# Designing a minibinder against an alpha-SNAP-like protein

The target is an alpha-soluble NSF attachment protein-like sequence from Pancrustacea, possibly one domain of a larger protein.

Target sequence: MADNEQKARQLVAEAEKKISSSSKGFFSQFTGGNKTDEAIDLYVRAGNLFKLGKKWNDGGNAFLQAGTLHLKNNNKHDAGLCFVDAANCYKKSNPAEAIKAIERAVEIHTDMGRFIMVAKHHENIAEIYEKELEDQEKAIDHYQHAADCYAGEENKSSANKCLIKIANYSALTDHLDKAIKLYEQLGEISPFT

Starting binder, 90 residues: MEEDDEDIEEEILKSMVKVILILIYREIGKAIMDKEERKEAKRKFKEFMEEGKIKEAAEFLEEVFKKYGLKDPKLKKLLKILKKFAEMME

Predicted complex (target, then binder):
């Protein structure tokens, strides 16, 4: 536990040293990407060690740094995945920061047209509101965004799972007419037989 | 892996049915004026839910609905929806 945290902090310091040294001189432009890749690896390893040591905020920060460096390398997809890893760390200690990190991934994957991934991100945000913040109305909003994305990609199964969540939380928040409409819509899906 | 997918779908359907049962129970509770009858209904409903007896819970709620002469159109819709989903779980 303490060894994991100390090792992780050493990796972070090494990554920051590599980034600082790689930004100097003209030729660093041609070789700086190699040092950036090394720094990314160090930050990811540090993030994983912080998770093992239950240093959730430090783990989140390490994955955020890795994601930012991936953006510099024009690795947009990997940057989005790192922001999700950061969110998973923050979820244990700071749900608001977790949502902010996922929203960065939403932005990236929306720009890339990766709408199945965007749907999954909205599901993740909805789950954080549901389980960590106990905000059913905001959870509904994000499940709706996810359902819309899944439906637009013709993923009816995943869209229906989101609609079930919306119906259940609408019922629990005294939006009974909305809940009943959704339950009736879901009951019209004969494929369950 | 396929059984994991089936379990996930079954768990989601069970969760939805449980929410519908609770919703019907809350609406029925609003219609029951006698305090002792509400307490008895609460005990029976809670027992069925804790034991996972979903079909029995649904039948109990329908019996209460009929016994007290309830006419609430929302309760009628919810009971109809509940019966449909309970059949899907079998």
């Amino acid at each position: 536990m303490a060894d994991n945290e100390q090792k992780a902090r050493q990796l972070v310091a090494e990554a920051e040293k590599k980034i600082s040294s790689s930004s100097k001189g003209f030729f660093s432009q041609f070789t700086g990407g190699n040092k950036t890749d090394e720094a990314i690896d160090l930050y990811v390893r540090a993030g994983n060690l912080f998770k093992l040591g239950k240093k959730w905020n430090d783990g989140g920060n390490a994955f955020l740094q890795a994601g930012t460096l991936h953006l510099k390398n024009n690795n947009k997809h990997d940057a989005g995945l790192c922001f999700v890893d950061a969110a998973n760390c923050y979820k244990k200690s700071n749900p608001a920061e977790a949502i902010k990190a996922i929203e960065r991934a939403v932005e990236i994957h929306t720009d890339m047209g990766r709408f199945i991934m965007v749907a999954k991100h909205h599901e993740n945000i909805a789950e954080i509101y549901e389980k960590e913040l106990e905000d059913q109305e905001k959870a509904i909003d994000h499940y709706q965004h996810a359902a819309d994305c899944y439906a637009g990609e013709e993923n009816k199964s995943s869209a229906n799972k989101c609609l079930i969540k919306i119906a259940n939380y609408s019922a629990l928040t005294d939006h009974l007419d909305k809940a009943i409409k959704l339950y009736e819509q879901l009951g019209e899906i004969s494929p369950f037989t | 892996m396929e059984e994991d997918d089936e379990d996930i779908e079954e768990e989601i359907l069970k969760s939805m049915v449980k929410v519908i049962l609770i919703l019907i129970y809350r609406e029925i509770g609003k219609a029951i004026m006698d305090k002792e009858e509400r307490k008895e209904a609460k005990r029976k409903f809670k027992e069925f839910m804790e034991e996972g007896k979903i079909k029995e819970a649904a039948e109990f709620l329908e019996e209460v609905f009929k016994k007290y002469g309830l006419k609430d159109p929302k309760l009628k819709k919810l009971l109809k929806i509940l019966k449909k989903f309970a059949e899907m779980m079998e």

The site is the mostly helical end of the target sequence, from about S157 onward. The binder faces it with helices 1 and 4. Every structure and every effect on binding described here is predicted by computation, not measured. Each round makes one or more substitutions in the template, meaning the best design so far, and is compared with it.

## 1. What does F85Y do?

Binder F85, on helix 4, rests against target L186 and G187. The calculation disfavors tyrosine here, and the template stays. The variant cannot be placed reliably, but its added hydroxyl may suit this largely nonpolar spot poorly.

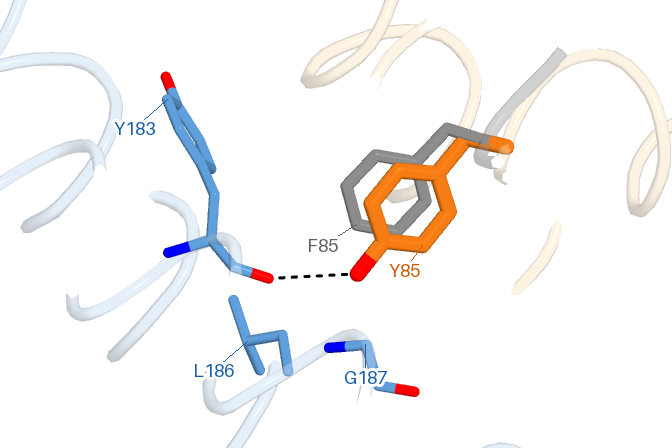
F85Y near target Y183, L186 and G187, with the old side chain gray, the new one orange and target residues blue. Each close-up shows one of several predicted models, with close polar atoms joined by dashes; the text goes by what most predictions agree on, which may be fewer bonds.

## 2. How does L23R fare?

On helix 1, binder L23 lies against target A171 and L176. With arginine, predicted binding is reduced, so leucine is retained. The variant's position is uncertain, though a long, charged side chain is plausibly hard to fit between these nonpolar neighbors.

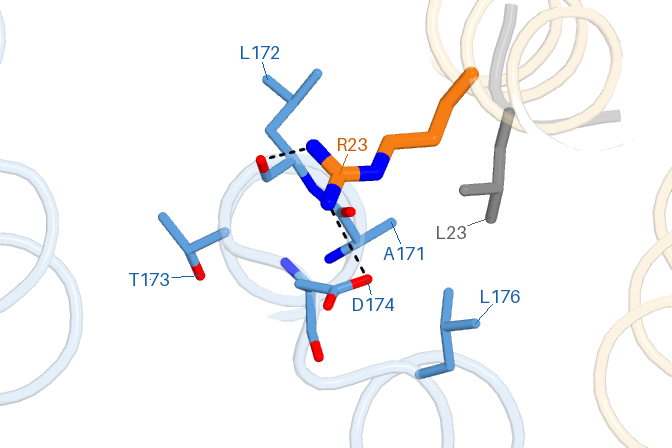
L23R with target A171, L172, D174 and L176.

## 3. What follows from M16H?

Binder M16 reaches from helix 1 to target I164 and Y183. The histidine variant is a poorer predicted binder and is dropped. No dependable pose emerges; a rigid, polar ring probably matches this hydrophobic surface less well than methionine does.

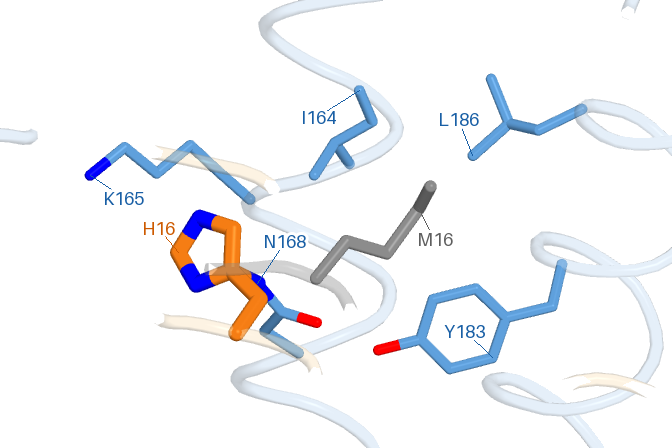
M16H among target I164, N168, Y183 and L186.

## 4. What is the effect of K74Q?

Binder K74, on helix 4, leans on target I180. Predicted binding is essentially unchanged with glutamine, and the template keeps lysine. The charge seems dispensable at this stage, although the variant's placement is too uncertain to show what glutamine touches.

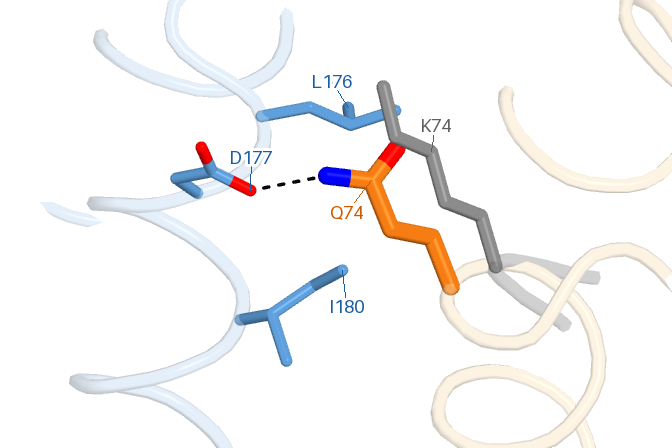
K74Q beside target L176, D177 and I180.

## 5. What do I8R, M16Y and V19S do together?

All three lie on binder helix 1, where I8 grazes target K161, M16 meets target I164 and Y183, and V19 sits against target N168. The combination is predicted to weaken binding and is discarded. It yields no trustworthy pose, and no single substitution can be blamed. Arginine could repel the target lysine, tyrosine could crowd its neighbors, and serine gives up nonpolar surface.

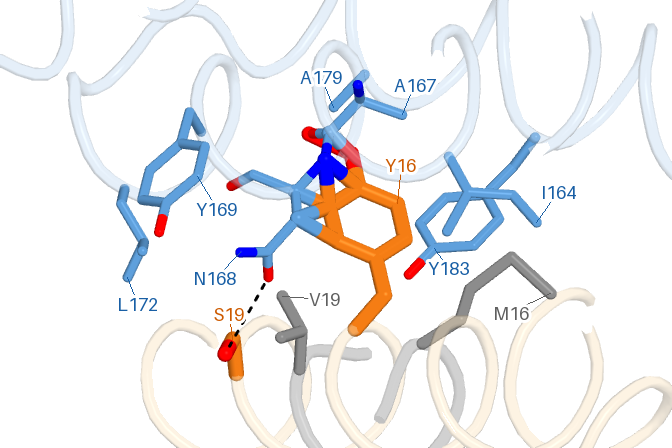
M16Y and V19S with target I164, N168, L172 and Y183.

## 6. How does I8E compare?

Binder I8 makes only glancing contact with target K161. Glutamate improves predicted binding, and this variant becomes the template. E8 forms a salt bridge with K161, while binder E9 gains contact with target F192. Replacing a little-used hydrophobic group with a complementary charge is the likely benefit.

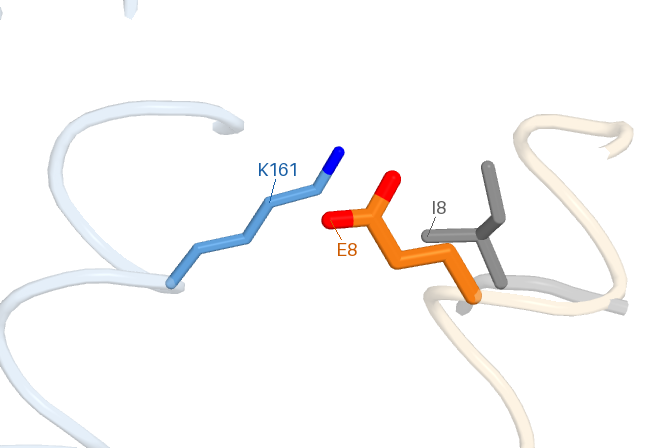
I8E next to target K161.

## 7. What happens with K77E?

In this template, binder K77 on helix 4 lies along target I180 and E184 and forms a salt bridge with the latter. Reversing its charge is strongly disfavored by the calculation, so lysine stays. The complex is not modelled with confidence, but swapping attraction to E184 for repulsion is a natural explanation.

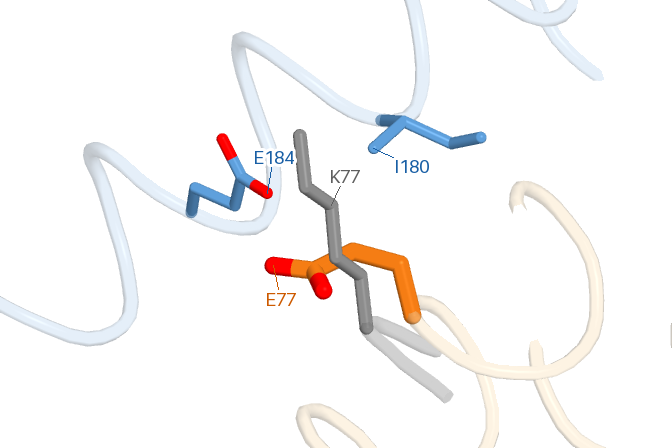
K77E with target I180 and E184.

## 8. What does S15E bring?

Binder S15, on helix 1, just brushes target N168. The glutamate variant is superior by the score and takes over as the template. E15 has no persistent partner on the target, so the contacts do not explain the gain. Glutamate generally favors helices more than serine does, which may contribute.

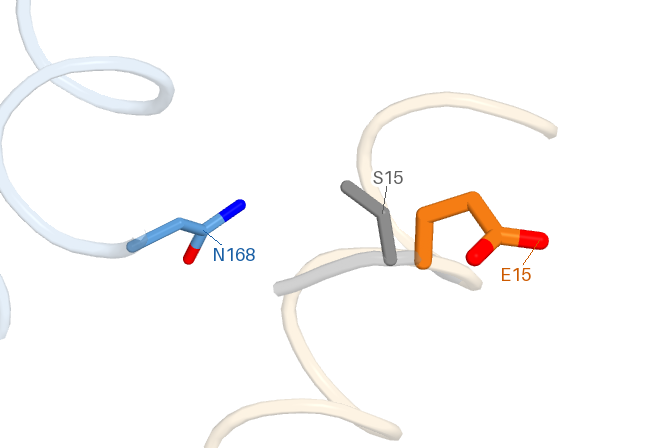
S15E near target N168.

## 9. What does F85Y do in this template?

Binder F85 now touches target P191 as well as L186 and G187. Predicted binding falls sharply with tyrosine, and the substitution is rejected. The model offers no reliable pose, but the outcome again suggests that a hydroxyl is unwelcome at the tip of this ring.

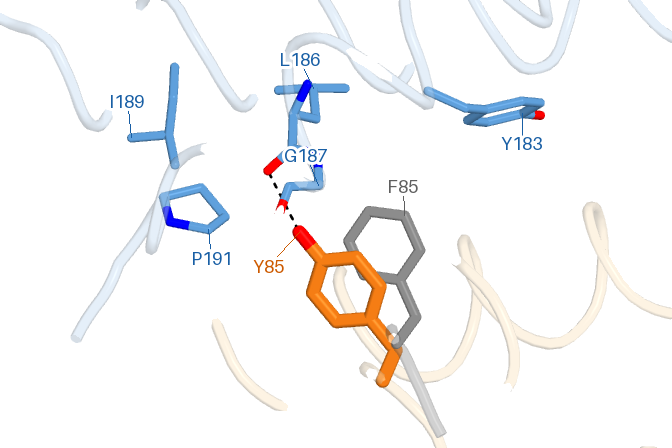
F85Y among target Y183, L186, G187, I189 and P191.

## 10. How does R26S fare?

Binder R26, on helix 1, lightly touches target A171 and L172. The serine variant is inferior by the score, so arginine remains. S26 makes no lasting contact with the target, and binder F85 loses touch with target P191. Arginine's reach may matter more than its light contacts imply.

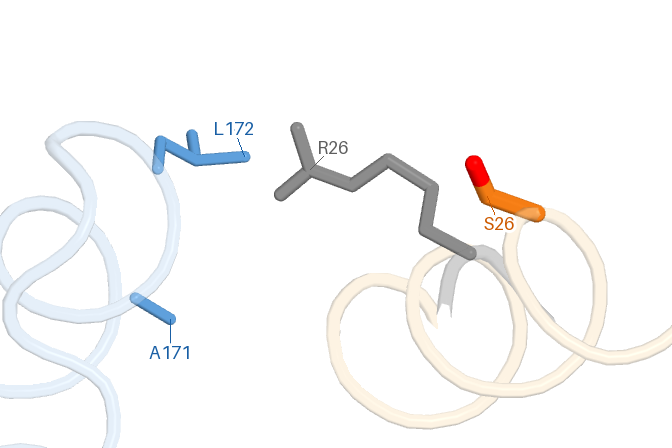
R26S beside target A171 and L172.

## 11. What comes of combining K74F, L78Q and F85Y?

On helix 4, binder K74 now forms a salt bridge with target D177, and both it and binder L78 contact target I180. Binder F85 meets target L186, G187 and P191. The triple variant is a much poorer predicted binder and is set aside. Its pose is unresolved. F85Y is costly even alone, so the effects of removing the charge at 74 and making 78 polar cannot be separated out.

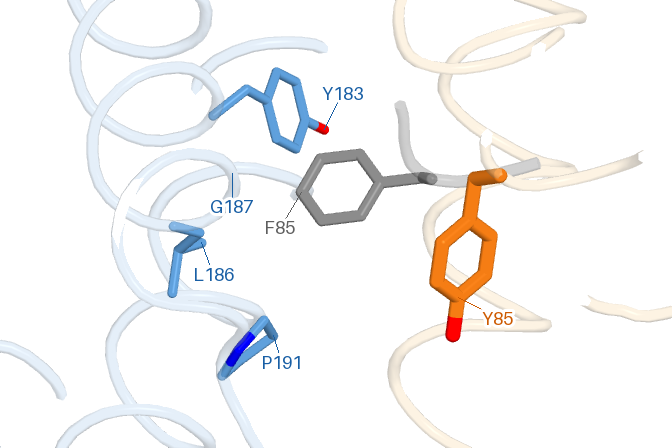
F85Y with target Y183, L186, G187 and P191, with the variant laid onto the earlier design's pose.

## 12. What is the effect of M16I?

Binder M16 still sits against target I164 and Y183. Isoleucine leaves predicted binding about where it was, and methionine is kept. I16 touches the same residues. Elsewhere, binder F85 gains target Y183 but loses P191, and binder I12 loses target K161. Given the histidine result, nonpolar character appears to matter more here than exact shape.

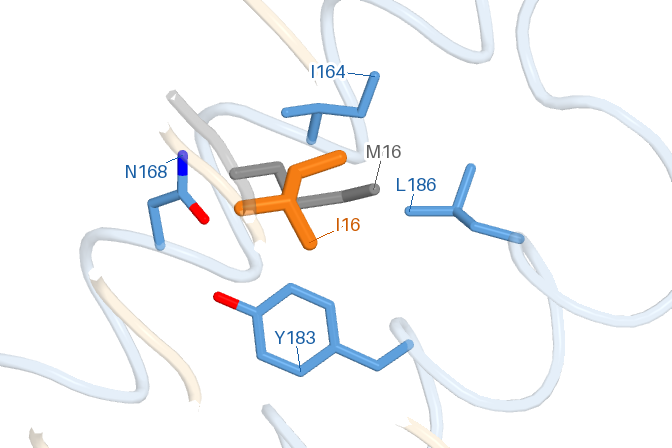
M16I among target I164, N168, Y183 and L186.

## 13. What do K77R, K84V and E90N do together?

In the current model, binder K77 contacts target I180, and binder K84, also on helix 4, skims target G187 and E188. Binder E90, in the terminal loop, has no regular partner. The calculation favors the combination, and all three substitutions enter the template.

R77 keeps the I180 contact and forms a salt bridge with target E184, V84 settles against target I189, and N90 remains unengaged. Binder K80 gains contact with target I189 and a hydrogen bond to T193, and binder I81 reaches target I180. Meanwhile, binder E9 and I12 lose target F192, and binder F85 loses target P191. The charge pairing and the packing around I189 could both help, but no substitution is tested alone.

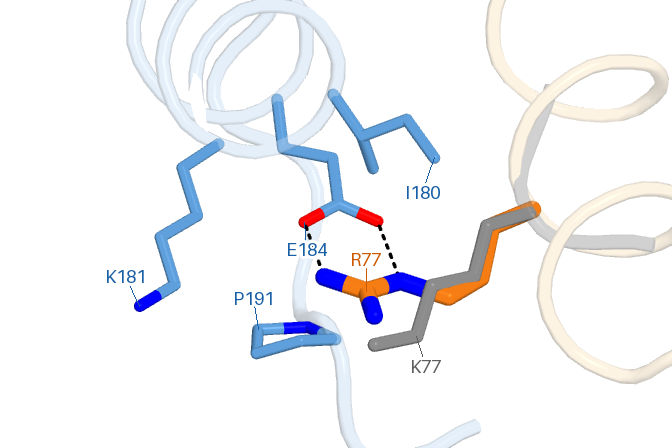
K77R with target I180, K181, E184 and P191.

## 14. How does L23A compare?

Binder L23 is still in contact with target A171 and L176. Alanine is predicted to strengthen binding and is carried forward. A23 only grazes those residues, and binder K74 loses contact with target L176, but binder R26 gains a hydrogen bond to the backbone of target L172. A smaller side chain may let helix 1 seat better, which would also fit the poorer result with arginine at 23.

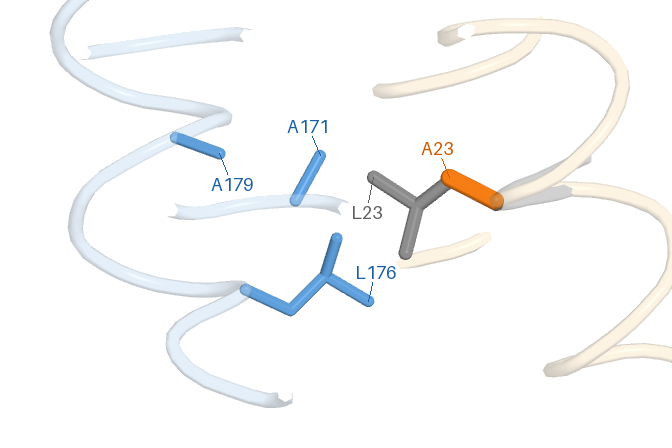
L23A near target A171, L176 and A179.

## 15. What does M16I do in this template?

Binder M16 continues to lie against target I164 and Y183. The calculation shows no clear preference for isoleucine, so the template is unchanged. I16 preserves both contacts, while binder I12 again loses target K161. These two nonpolar side chains seem roughly interchangeable here.

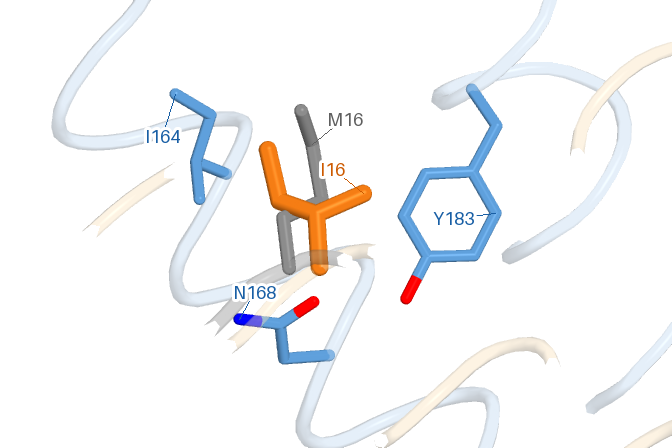
M16I with target I164, N168 and Y183.

## 16. How does F85Y fare with its present neighbors?

Binder F85 now nestles against target Y183, L186 and G187. Tyrosine greatly reduces predicted binding, and phenylalanine stays. Y85 forms hydrogen bonds to the backbone of target Y183 and G187, and binder E9 gains target F192. However, binder K80 and I81 lose target I189, and K80 loses its hydrogen bond to the backbone of target S190. Accommodating the hydroxyl appears to disturb the neighboring loop contacts, at a cost the new bonds do not repay.

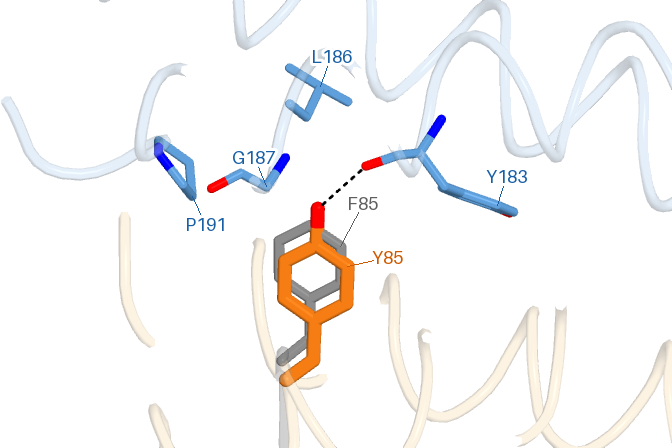
F85Y among target Y183, L186, G187 and P191.

## What does this target want from a binder?

The best design is the template from round 14, which carries I8E, S15E, L23A, K77R, K84V and E90N. It is a far better predicted binder than the start, and its interface is modelled with confidence.

Final sequence: MEEDDEDEEEEILKEMVKVILIAIYREIGKAIMDKEERKEAKRKFKEFMEEGKIKEAAEFLEEVFKKYGLKDPKLKRLLKILKVFAEMMN

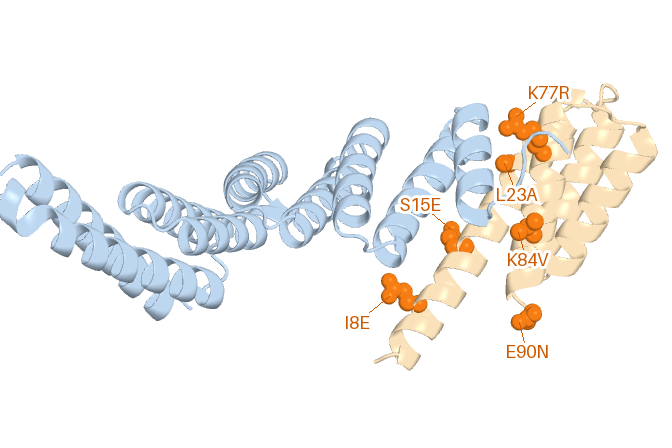
The final complex, with the target pale blue, the binder pale orange and side chains that differ from the start as orange spheres.

The predictions favor a nonpolar center on both helices. On helix 1, binder I12, M16, V19 and I20 cover target K161, I164, N168, L172 and Y183, with methionine or isoleucine serving at 16. On helix 4, binder L78, I81, V84 and F85 cover target L176, I180, Y183, L186, G187 and I189. Position 23 does best with small alanine, and 85 with phenylalanine.

Around that center, the modelled interface uses long, charged side chains. Binder K30, K74 and R77 pair with target D174, D177 and E184, respectively, although glutamine at 74 is tolerated early on. Binder R26 and K80 hydrogen-bond to the backbone of target L172 and S190, and binder E27 lies against target L176. Glutamate is favored at binder positions 8 and 15, though neither is among the final model's main contacts.

The calculations argue most strongly against tyrosine at 85 and glutamate at 77, and also against histidine at 16, arginine at 23 and serine at 26. They favor the fit of the whole interface over any single contact: a smaller side chain can improve predicted binding, while one that adds hydrogen bonds can reduce it.